Variant notes on a minibinder for a Pedobacter GNAT family protein

The target is a GNAT family protein from Pedobacter, and the binder is a 79-residue minibinder. Structures and outcomes alike are computed, not measured: the effects below are likely but unverified predictions.

Target sequence: MKTEIYLRPLTVEDATISSKWRNDPKIWVFTKFVSSGYITSEMERQWILDRINRENEKRFAICLKINNQYIGNIQLLNITTESAEFHLFIGERQFWGKGVGYCASILLLKYAFYNLDLNCIFLEVHADNLAAFSIYKKVGFKPITQSGNFIRMGIDAKSLKGITLTT

Starting binder sequence: MSKEEEKEKMIKRLLEIMREKDPEVADLFERYRKRKGEPKRDFLKLVVQTAFDLYIYAEDDLEESVEEFIKKARDFVNE

Backbone model:
Amino acid sequence: MKTEIYLRPLTVEDATISSKWRNDPKIWVFTKFVSSGYITSEMERQWILDRINRENEKRFAICLKINNQYIGNIQLLNITTESAEFHLFIGERQFWGKGVGYCASILLLKYAFYNLDLNCIFLEVHADNLAAFSIYKKVGFKPITQSGNFIRMGIDAKSLKGITLTT
Amino acid sequence: MSKEEEKEKMIKRLLEIMREKDPEVADLFERYRKRKGEPKRDFLKLVVQTAFDLYIYAEDDLEESVEEFIKKARDFVNE
Repeated sequence: MKTEIYLRPLTVEDATISSKWRNDPKIWVFTKFVSSGYITSEMERQWILDRINRENEKRFAICLKINNQYIGNIQLLNITTESAEFHLFIGERQFWGKGVGYCASILLLKYAFYNLDLNCIFLEVHADNLAAFSIYKKVGFKPITQSGNFIRMGIDAKSLKGITLTT
Repeated sequence: MSKEEEKEKMIKRLLEIMREKDPEVADLFERYRKRKGEPKRDFLKLVVQTAFDLYIYAEDDLEESVEEFIKKARDFVNE
């Protein structure tokens, strides 16, 4: 049935799991992420510690409601008074194709528009990542421009109106 | 019917479902298919996975016959 999830703030203890995702190339095939080597749990812990202390970022763990399993990350970066950049990945690949991306996107956008009072949210998606592009389109993102293999998409607060997600 | 013919029929019906919901999504997948030339099995996996995210998990009212077909296609792909 539907995979029910919630968002919680990212913590440094999450590094034990997320470091494994950093080393999985299938998760990053459509991203600009480049690694110079194997990423240890301690390296990930230090990275998370640095990032969660940044005032212009809000980073969340995506967790399953049924067992609290941590399965991915979603975040707002470069937060201004008006806008932010949206990033999402599902680290546990068995949860791809199960509605997690759509639900997590809706939850984060509600936070961005209602809790942070932002007006617009932007993302970049690889043109060949058809699943992600299609999901973002269904969420309400619209394409703006394309630079190389990446499509910039945006959504404003008015576009989210009428979308209901049971909490 | 051969397995290759069955895959092609499933792809065509899934793309028709997508087109009914959003013609731009269907056009995107058809353009990708022409450009990449991937085997039918790999393309069918992509379309099925996307249909689950878009229609099984993200819609409140999906016609039961359409839901049954998408589930049948996933079972076929996962064999």

The modelled site on the target combines a glycine-rich loop (G97, K98, G99), the chain start (M1, K2), the acidic D128, a greasy patch (L130, F133, I135) and two lysines (K137, K138). The binder meets it mostly with helices 2 and 3. In the starting model, binder D22 and E24 form salt bridges with K137, E59 with K138, and D60 with K2, while R35 and K36 pair with D128. Binder L28 and F29 lie against L130, Y57 covers the loop and chain start, and D53 hydrogen-bonds to the loop backbone. Each variant below is compared with the best design so far, which at first is the starting binder.

1. Variant with K to L at position 40. In this model, the replacement appears to leave the binder better at binding the target. Position 40 is in helix 3, and neither the old lysine nor the new leucine has a steady contact with the target. The contacts therefore do not explain the predicted gain. L40 is carried forward.

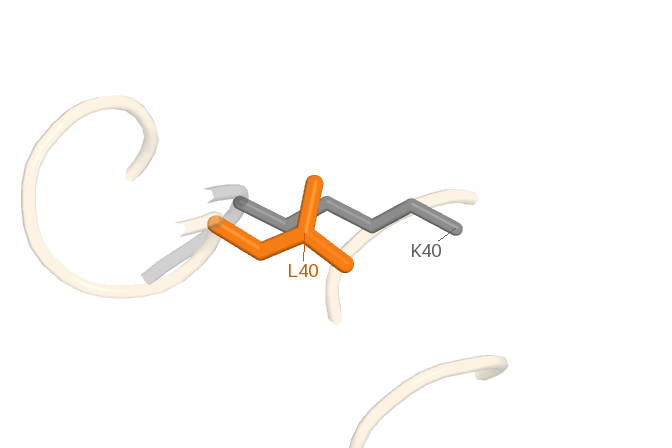
K to L at position 40, with the old side chain in gray and the new one in orange; no target residue is close enough to be drawn. Each close-up shows one of several predicted models, with close polar atoms joined by dashes; the text follows the consensus of the predictions, so the two can differ.

2. Variant with E to G at position 59. If we introduce this replacement, what we will see is looser predicted binding. Position 59 is in the loop after helix 3, where E59 forms a salt bridge with the target's K138. G59 has no side chain and makes no steady contact. The likely reason is the lost charge pairing. E59 stays.

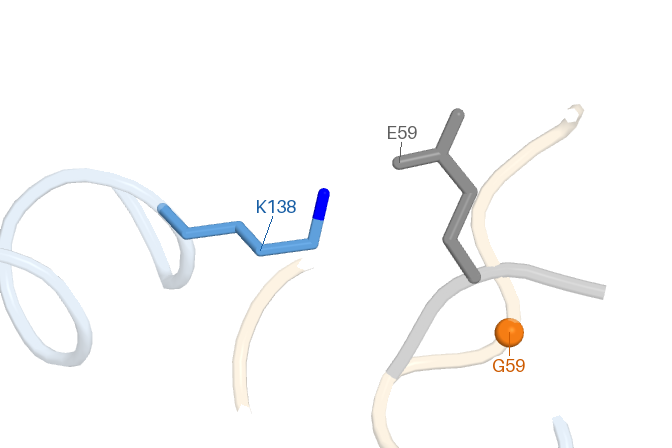
E to G at position 59, shown with the target's K138.

3. Variant with D to W at position 60. When this replacement is introduced, the predicted complex with the target is much weaker. D60, in the same loop, forms a salt bridge with the target's K2. The model does not place W60 reliably, so its new contacts cannot be read. A plausible cause is that bulky, uncharged tryptophan cannot replace the acid's pairing with lysine. D60 stays.

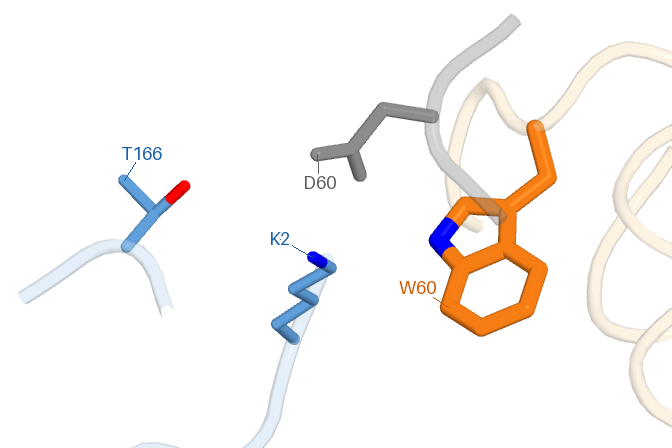
D to W at position 60, laid onto the earlier design's pose, with the target's K2 and T166.

4. Variant with E to Y at position 59. Summary: a large predicted setback. E59 again starts with its salt bridge to the target's K138. Y59 gives that up and rests against the target's Y102 instead. The new aromatic contact apparently does not make up for the lost charge pairing, which is also missing in the glycine variant. E59 stays.

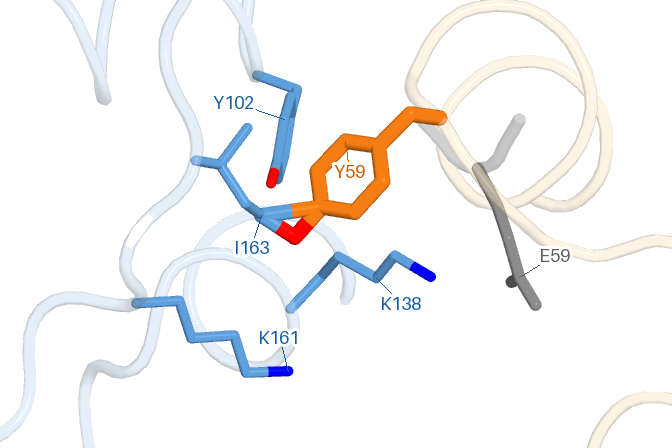
E to Y at position 59, shown with the target's Y102, K138, K161 and I163.

5. Variant with T to Q at position 50 and A to I at position 58. The pair vs. the best design so far: far weaker, by prediction. Both positions are in helix 3. T50 only grazes the target's A131 and S134, while A58 sits against Y102 and K138. Neither new side chain is placed reliably. Both are larger than the ones they replace, so crowding is a possible cause, but the pair does not show which replacement matters. T50 and A58 stay.

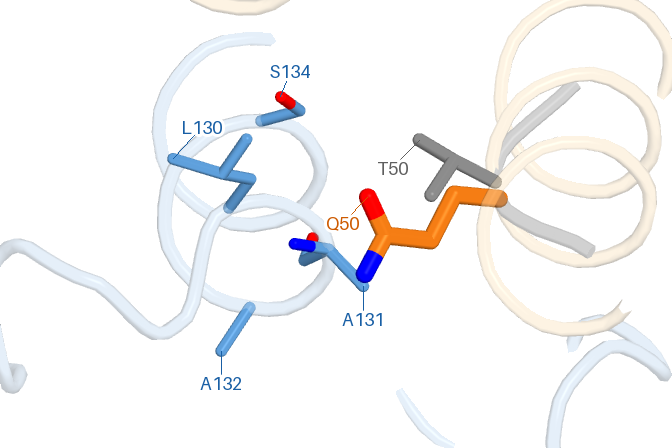
T to Q at position 50, laid onto the earlier design's pose, with the target's L130, A131, A132 and S134.

6. Variant with L to A at position 28. With this replacement, the binder is predicted to grip the target better. Position 28 is in helix 2, where L28 touches the target's L130 and F133; the smaller A28 keeps only F133. Nearby, E24 now reaches P143 and V25 reaches K137, though D53 loses its hydrogen bond to the backbone of K98. A smaller side chain may let the neighbouring residues settle closer. A28 is carried forward, alongside L40.

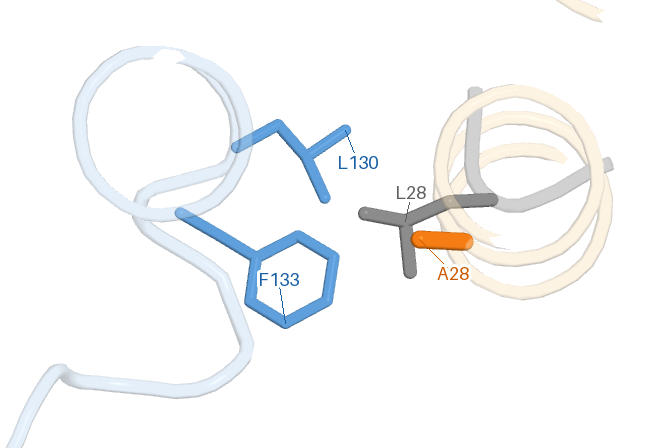
L to A at position 28, shown with the target's L130 and F133.

7. Variant with D to Y at position 53 and E to D at position 59. In this model, the pair appears to leave the binder far worse at binding the target. D53, in helix 3, touches the target's G97 and I135 and hydrogen-bonds to the backbone of G99. Y53 touches more of the loop, but its hydrogen bond goes to the backbone of Y102. E59 has only a slight contact with K138 in this design, and D59 pairs with K2 instead. Losing the acid at position 53 may matter most, though the two replacements are not separated here. D53 and E59 stay.

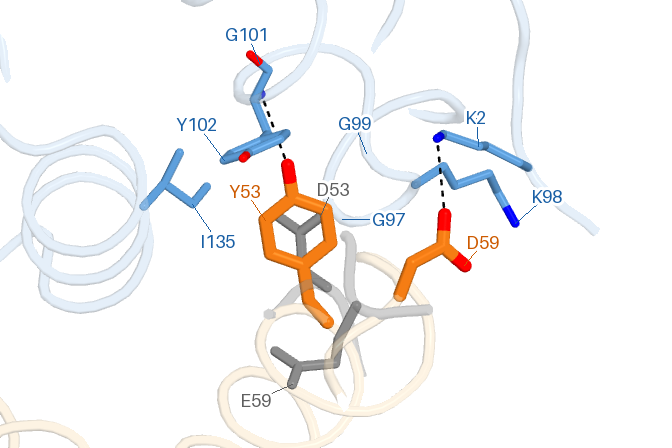
D to Y at position 53 and E to D at position 59, shown with the target's K2, G97, K98, G99, G101, Y102 and I135.

8. Variant with F to M at position 29 and A to F at position 58. If we introduce this pair, what we will see is much looser predicted binding. F29, in helix 2, lies against the target's L130; A58, in helix 3, sits against Y102 and K138. Neither M29 nor F58 is placed reliably. Phenylalanine is far larger than alanine, so crowding at position 58 is possible, but the loss of the aromatic ring at position 29 could equally be responsible. F29 and A58 stay.

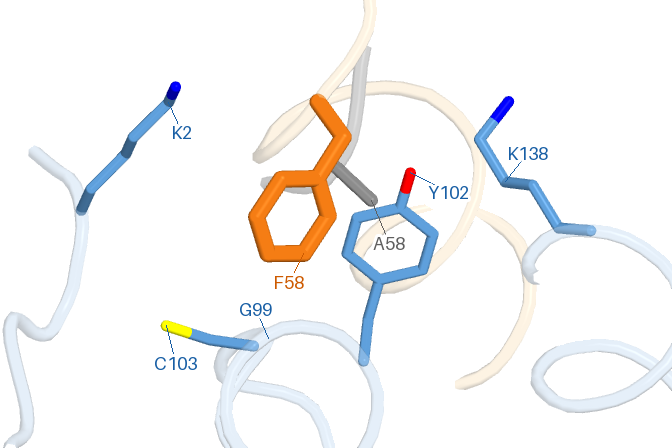
A to F at position 58, shown with the target's K2, G99, Y102, C103 and K138.

9. Variant with R to Y at position 35 and Y to H at position 57. When this pair is introduced, the predicted complex with the target is much weaker. R35, in helix 2, forms a salt bridge with the target's D128; Y35 has no steady contact. Y57, in helix 3, covers M1, G97, K98 and G99; H57 keeps K98 and hydrogen-bonds to the backbone of M1. The whole binder also shifts on the target. Losing the positive charge opposite D128 may contribute, but the pair leaves the shares unknown. R35 and Y57 stay.

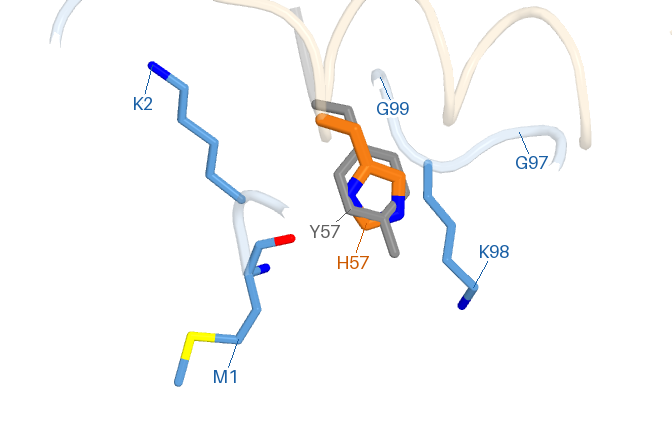
Y to H at position 57, shown with the target's M1, K2, G97, K98 and G99.

10. Variant with D to S at position 53. Summary: a predicted setback. D53 touches the target's G97 and I135 and hydrogen-bonds to the backbone of G99. S53 keeps only G97, and the binder's Y57 loses its contacts with M1 and G97. Serine is shorter and uncharged, which probably explains the lost reach into the loop. D53 stays.

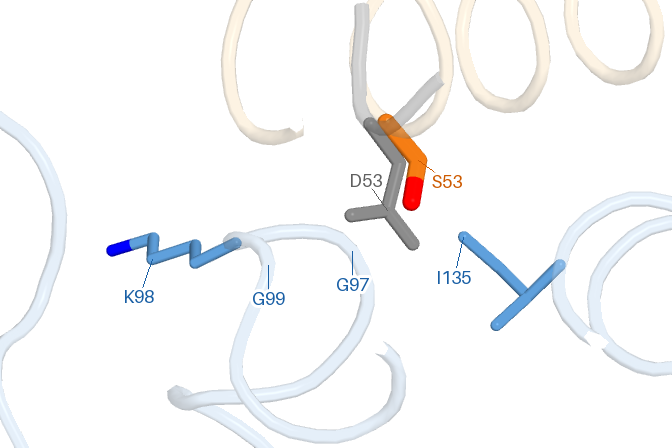
D to S at position 53, shown with the target's G97, K98, G99 and I135.

11. Variant with F to I at position 29 and D to N at position 53. The pair vs. the best design so far: far weaker, by prediction. F29 lies against the target's L130, and D53 holds the backbone of G99 while touching G97 and I135. Neither I29 nor N53 is placed reliably. Asparagine is close to aspartate in size but lacks its charge, so the charge itself may matter, though the replacement at position 29 clouds that reading. F29 and D53 stay.

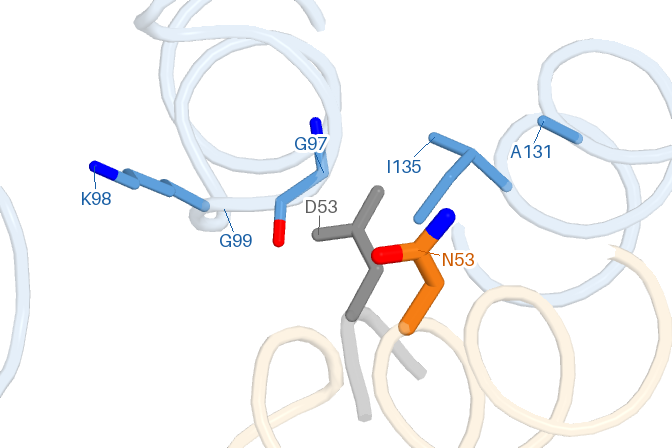
D to N at position 53, laid onto the earlier design's pose, with the target's G97, K98, G99, A131 and I135.

12. Variant with K to Y at position 7. With this replacement, the binder is predicted to grip the target about the same. Position 7 is in helix 1, and neither K7 nor Y7 has a steady contact with the target. Elsewhere, D53 gains a hydrogen bond to the backbone of K98, and D60 a salt bridge with K2. The contacts do not explain why these additions bring no predicted gain. K7 stays.

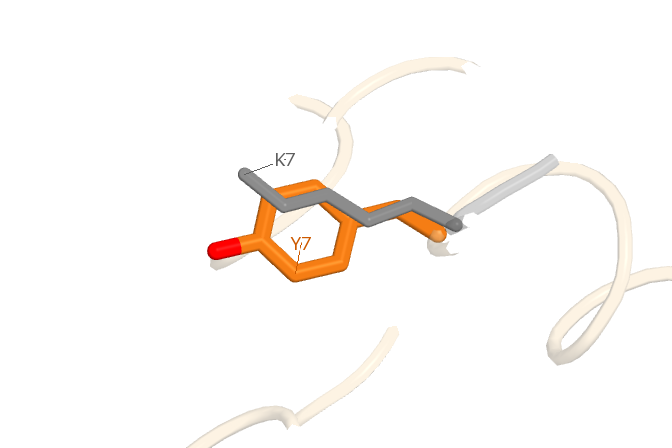
K to Y at position 7; no target residue is close enough to be drawn.

13. Variant with E to D at position 24 and F to I at position 29. In this model, the pair appears to leave the binder far worse at binding the target. Both positions are in helix 2. E24 forms a salt bridge with the target's K137 and also touches P143; F29 lies against L130. Neither new side chain is placed reliably. Aspartate keeps the charge but is shorter, and isoleucine lacks the ring; either change could be to blame. E24 and F29 stay.

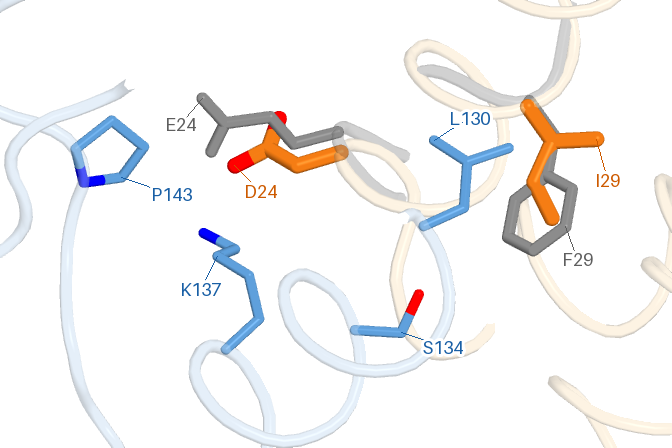
E to D at position 24 and F to I at position 29, laid onto the earlier design's pose, with the target's L130, S134, K137 and P143.

14. Variant with L to I at position 54 and Y to K at position 57. If we introduce this pair, what we will see is steady predicted binding. Both positions are in helix 3. I54 keeps the target's S134 and I135 and its own backbone's hydrogen bond to K138, but its side chain no longer touches K138. K57 keeps only K98 of Y57's contacts with M1, G97, K98 and G99, and D53 loses I135. The contacts alone do not explain why these losses carry no predicted cost. L54 and Y57 stay.

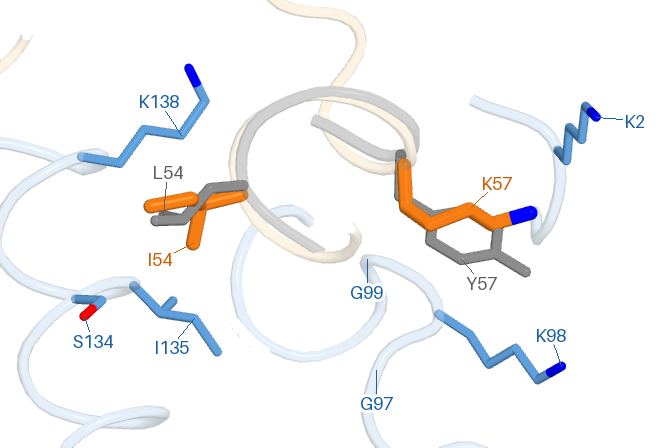
Y to K at position 57 and L to I at position 54, shown with the target's K2, G97, K98, G99, S134, I135 and K138.

15. Variant with A to M at position 28. When this replacement is introduced, the predicted complex with the target is weaker. A28 touches only the target's F133. M28 touches A127, L130 and F133, and D53 regains a hydrogen bond to the backbone of K98. More contact thus accompanies a worse prediction. Like the leucine originally here, methionine is larger than alanine, and this spot may simply favor a small side chain. A28 stays.

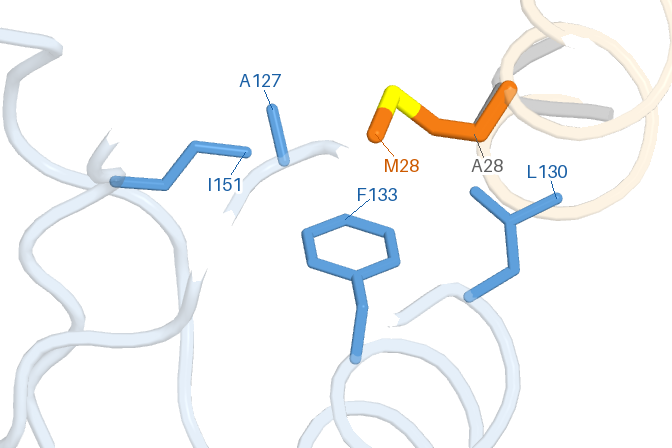
A to M at position 28, shown with the target's A127, L130, F133 and I151.

16. Variant with E to K at position 6 and L to I at position 54. Summary: a predicted improvement. Position 6 is in helix 1, and neither E6 nor K6 has a steady contact with the target. I54 still touches S134, I135 and K138, though its backbone's hydrogen bond to K138 is gone. Elsewhere, L46 reaches L130, and D53 adds hydrogen bonds to the backbones of G97 and K98. That firmer hold on the loop may underlie the gain, but the pair does not show which replacement brings it. K6 and I54 are carried forward, alongside L40 and A28.

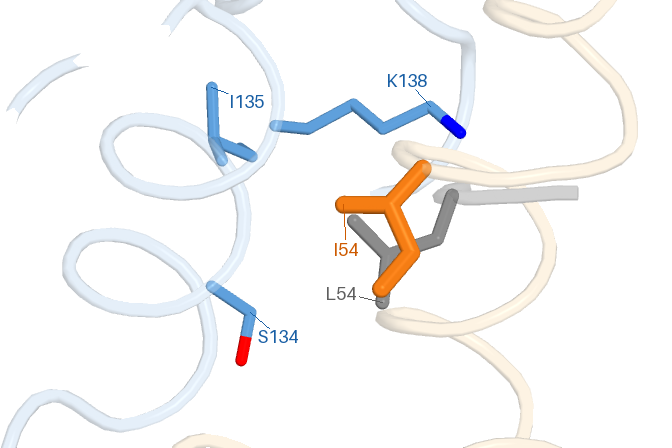
L to I at position 54, shown with the target's S134, I135 and K138.

17. Variant with D to F at position 22. The replacement vs. the best design so far: far weaker, by prediction. D22, in the loop before helix 2, forms a salt bridge with the target's K137. F22 lies against K137 and K138 without pairing with either charge. Elsewhere, D53 loses its hydrogen bond to G97, I54 loses I135, and E59 no longer rests against K138. The missing negative charge beside two lysines is the likely reason. D22 stays.

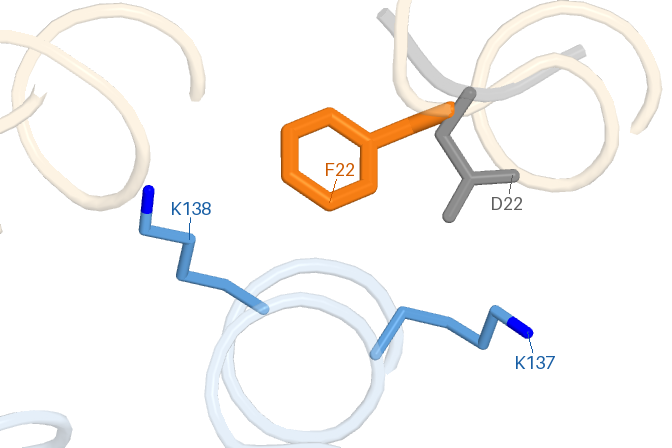
D to F at position 22, shown with the target's K137 and K138.

18. Variant with V to I at position 25. With this replacement, the binder is predicted to grip the target about the same. V25, in helix 2, touches the target's S134 and K137, and I25 touches the same two. E59 no longer rests against K138. Both side chains are greasy and branched, differing little in size, which fits the flat result. V25 stays.

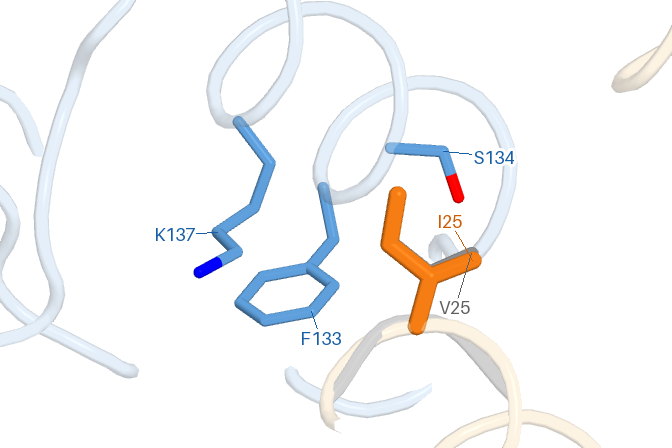
V to I at position 25, shown with the target's F133, S134 and K137.

The best design overall is the variant from paragraph 16, which carries L40, A28, K6 and I54. It is predicted to bind far better than the starting binder, and its modelled interface is confident.

Final binder sequence: MSKEEKKEKMIKRLLEIMREKDPEVADAFERYRKRKGEPLRDFLKLVVQTAFDIYIYAEDDLEESVEEFIKKARDFVNE

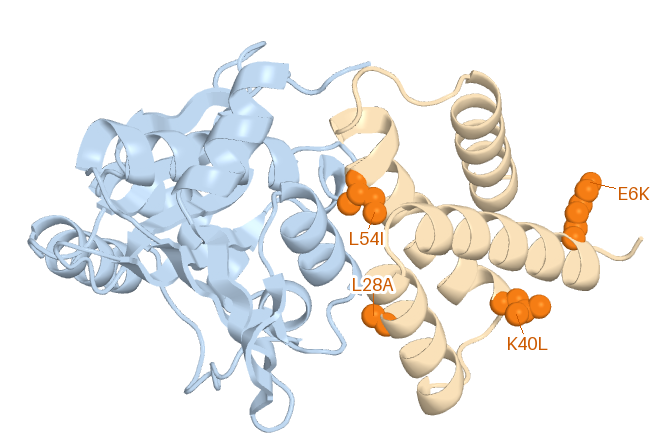
The whole final complex, with the target in pale blue, the binder in pale orange, and the side chains that differ from the start as orange spheres.

What this target wants from a binder, as far as the predictions go, is acid opposite its lysines. They favor keeping D22 for K137, E59 for K138 and D60 for K2, since uncharged replacements tried alone at these positions all do worse. E24 also pairs with K137, but shortening it was tried only together with a change at F29. At position 53 the predictions favor aspartate, which holds the backbone of the G97 to G99 loop: serine alone does worse, and tyrosine and asparagine fail in pairs.

On the greasy side, position 28 favors a small alanine over leucine or methionine. F29 rests on L130, and every variant that replaces it does far worse, but always with a second change. Position 54 accepts isoleucine in one neutral and one improved pair, and position 25 takes valine or isoleucine equally well. Larger side chains at A58 are best avoided, with the same doubt about paired changes. R35 and K36 supply positive charge for D128, though only R35 was tested, and only in a pair. Y57 covers the loop, yet lysine there is tolerated alongside I54, so its ring may not be essential.

Contact alone is a poor guide here: a side chain can touch more of the target and still be predicted to bind worse. Positions away from the interface deserve testing too, since L40 helps in the model without touching the target.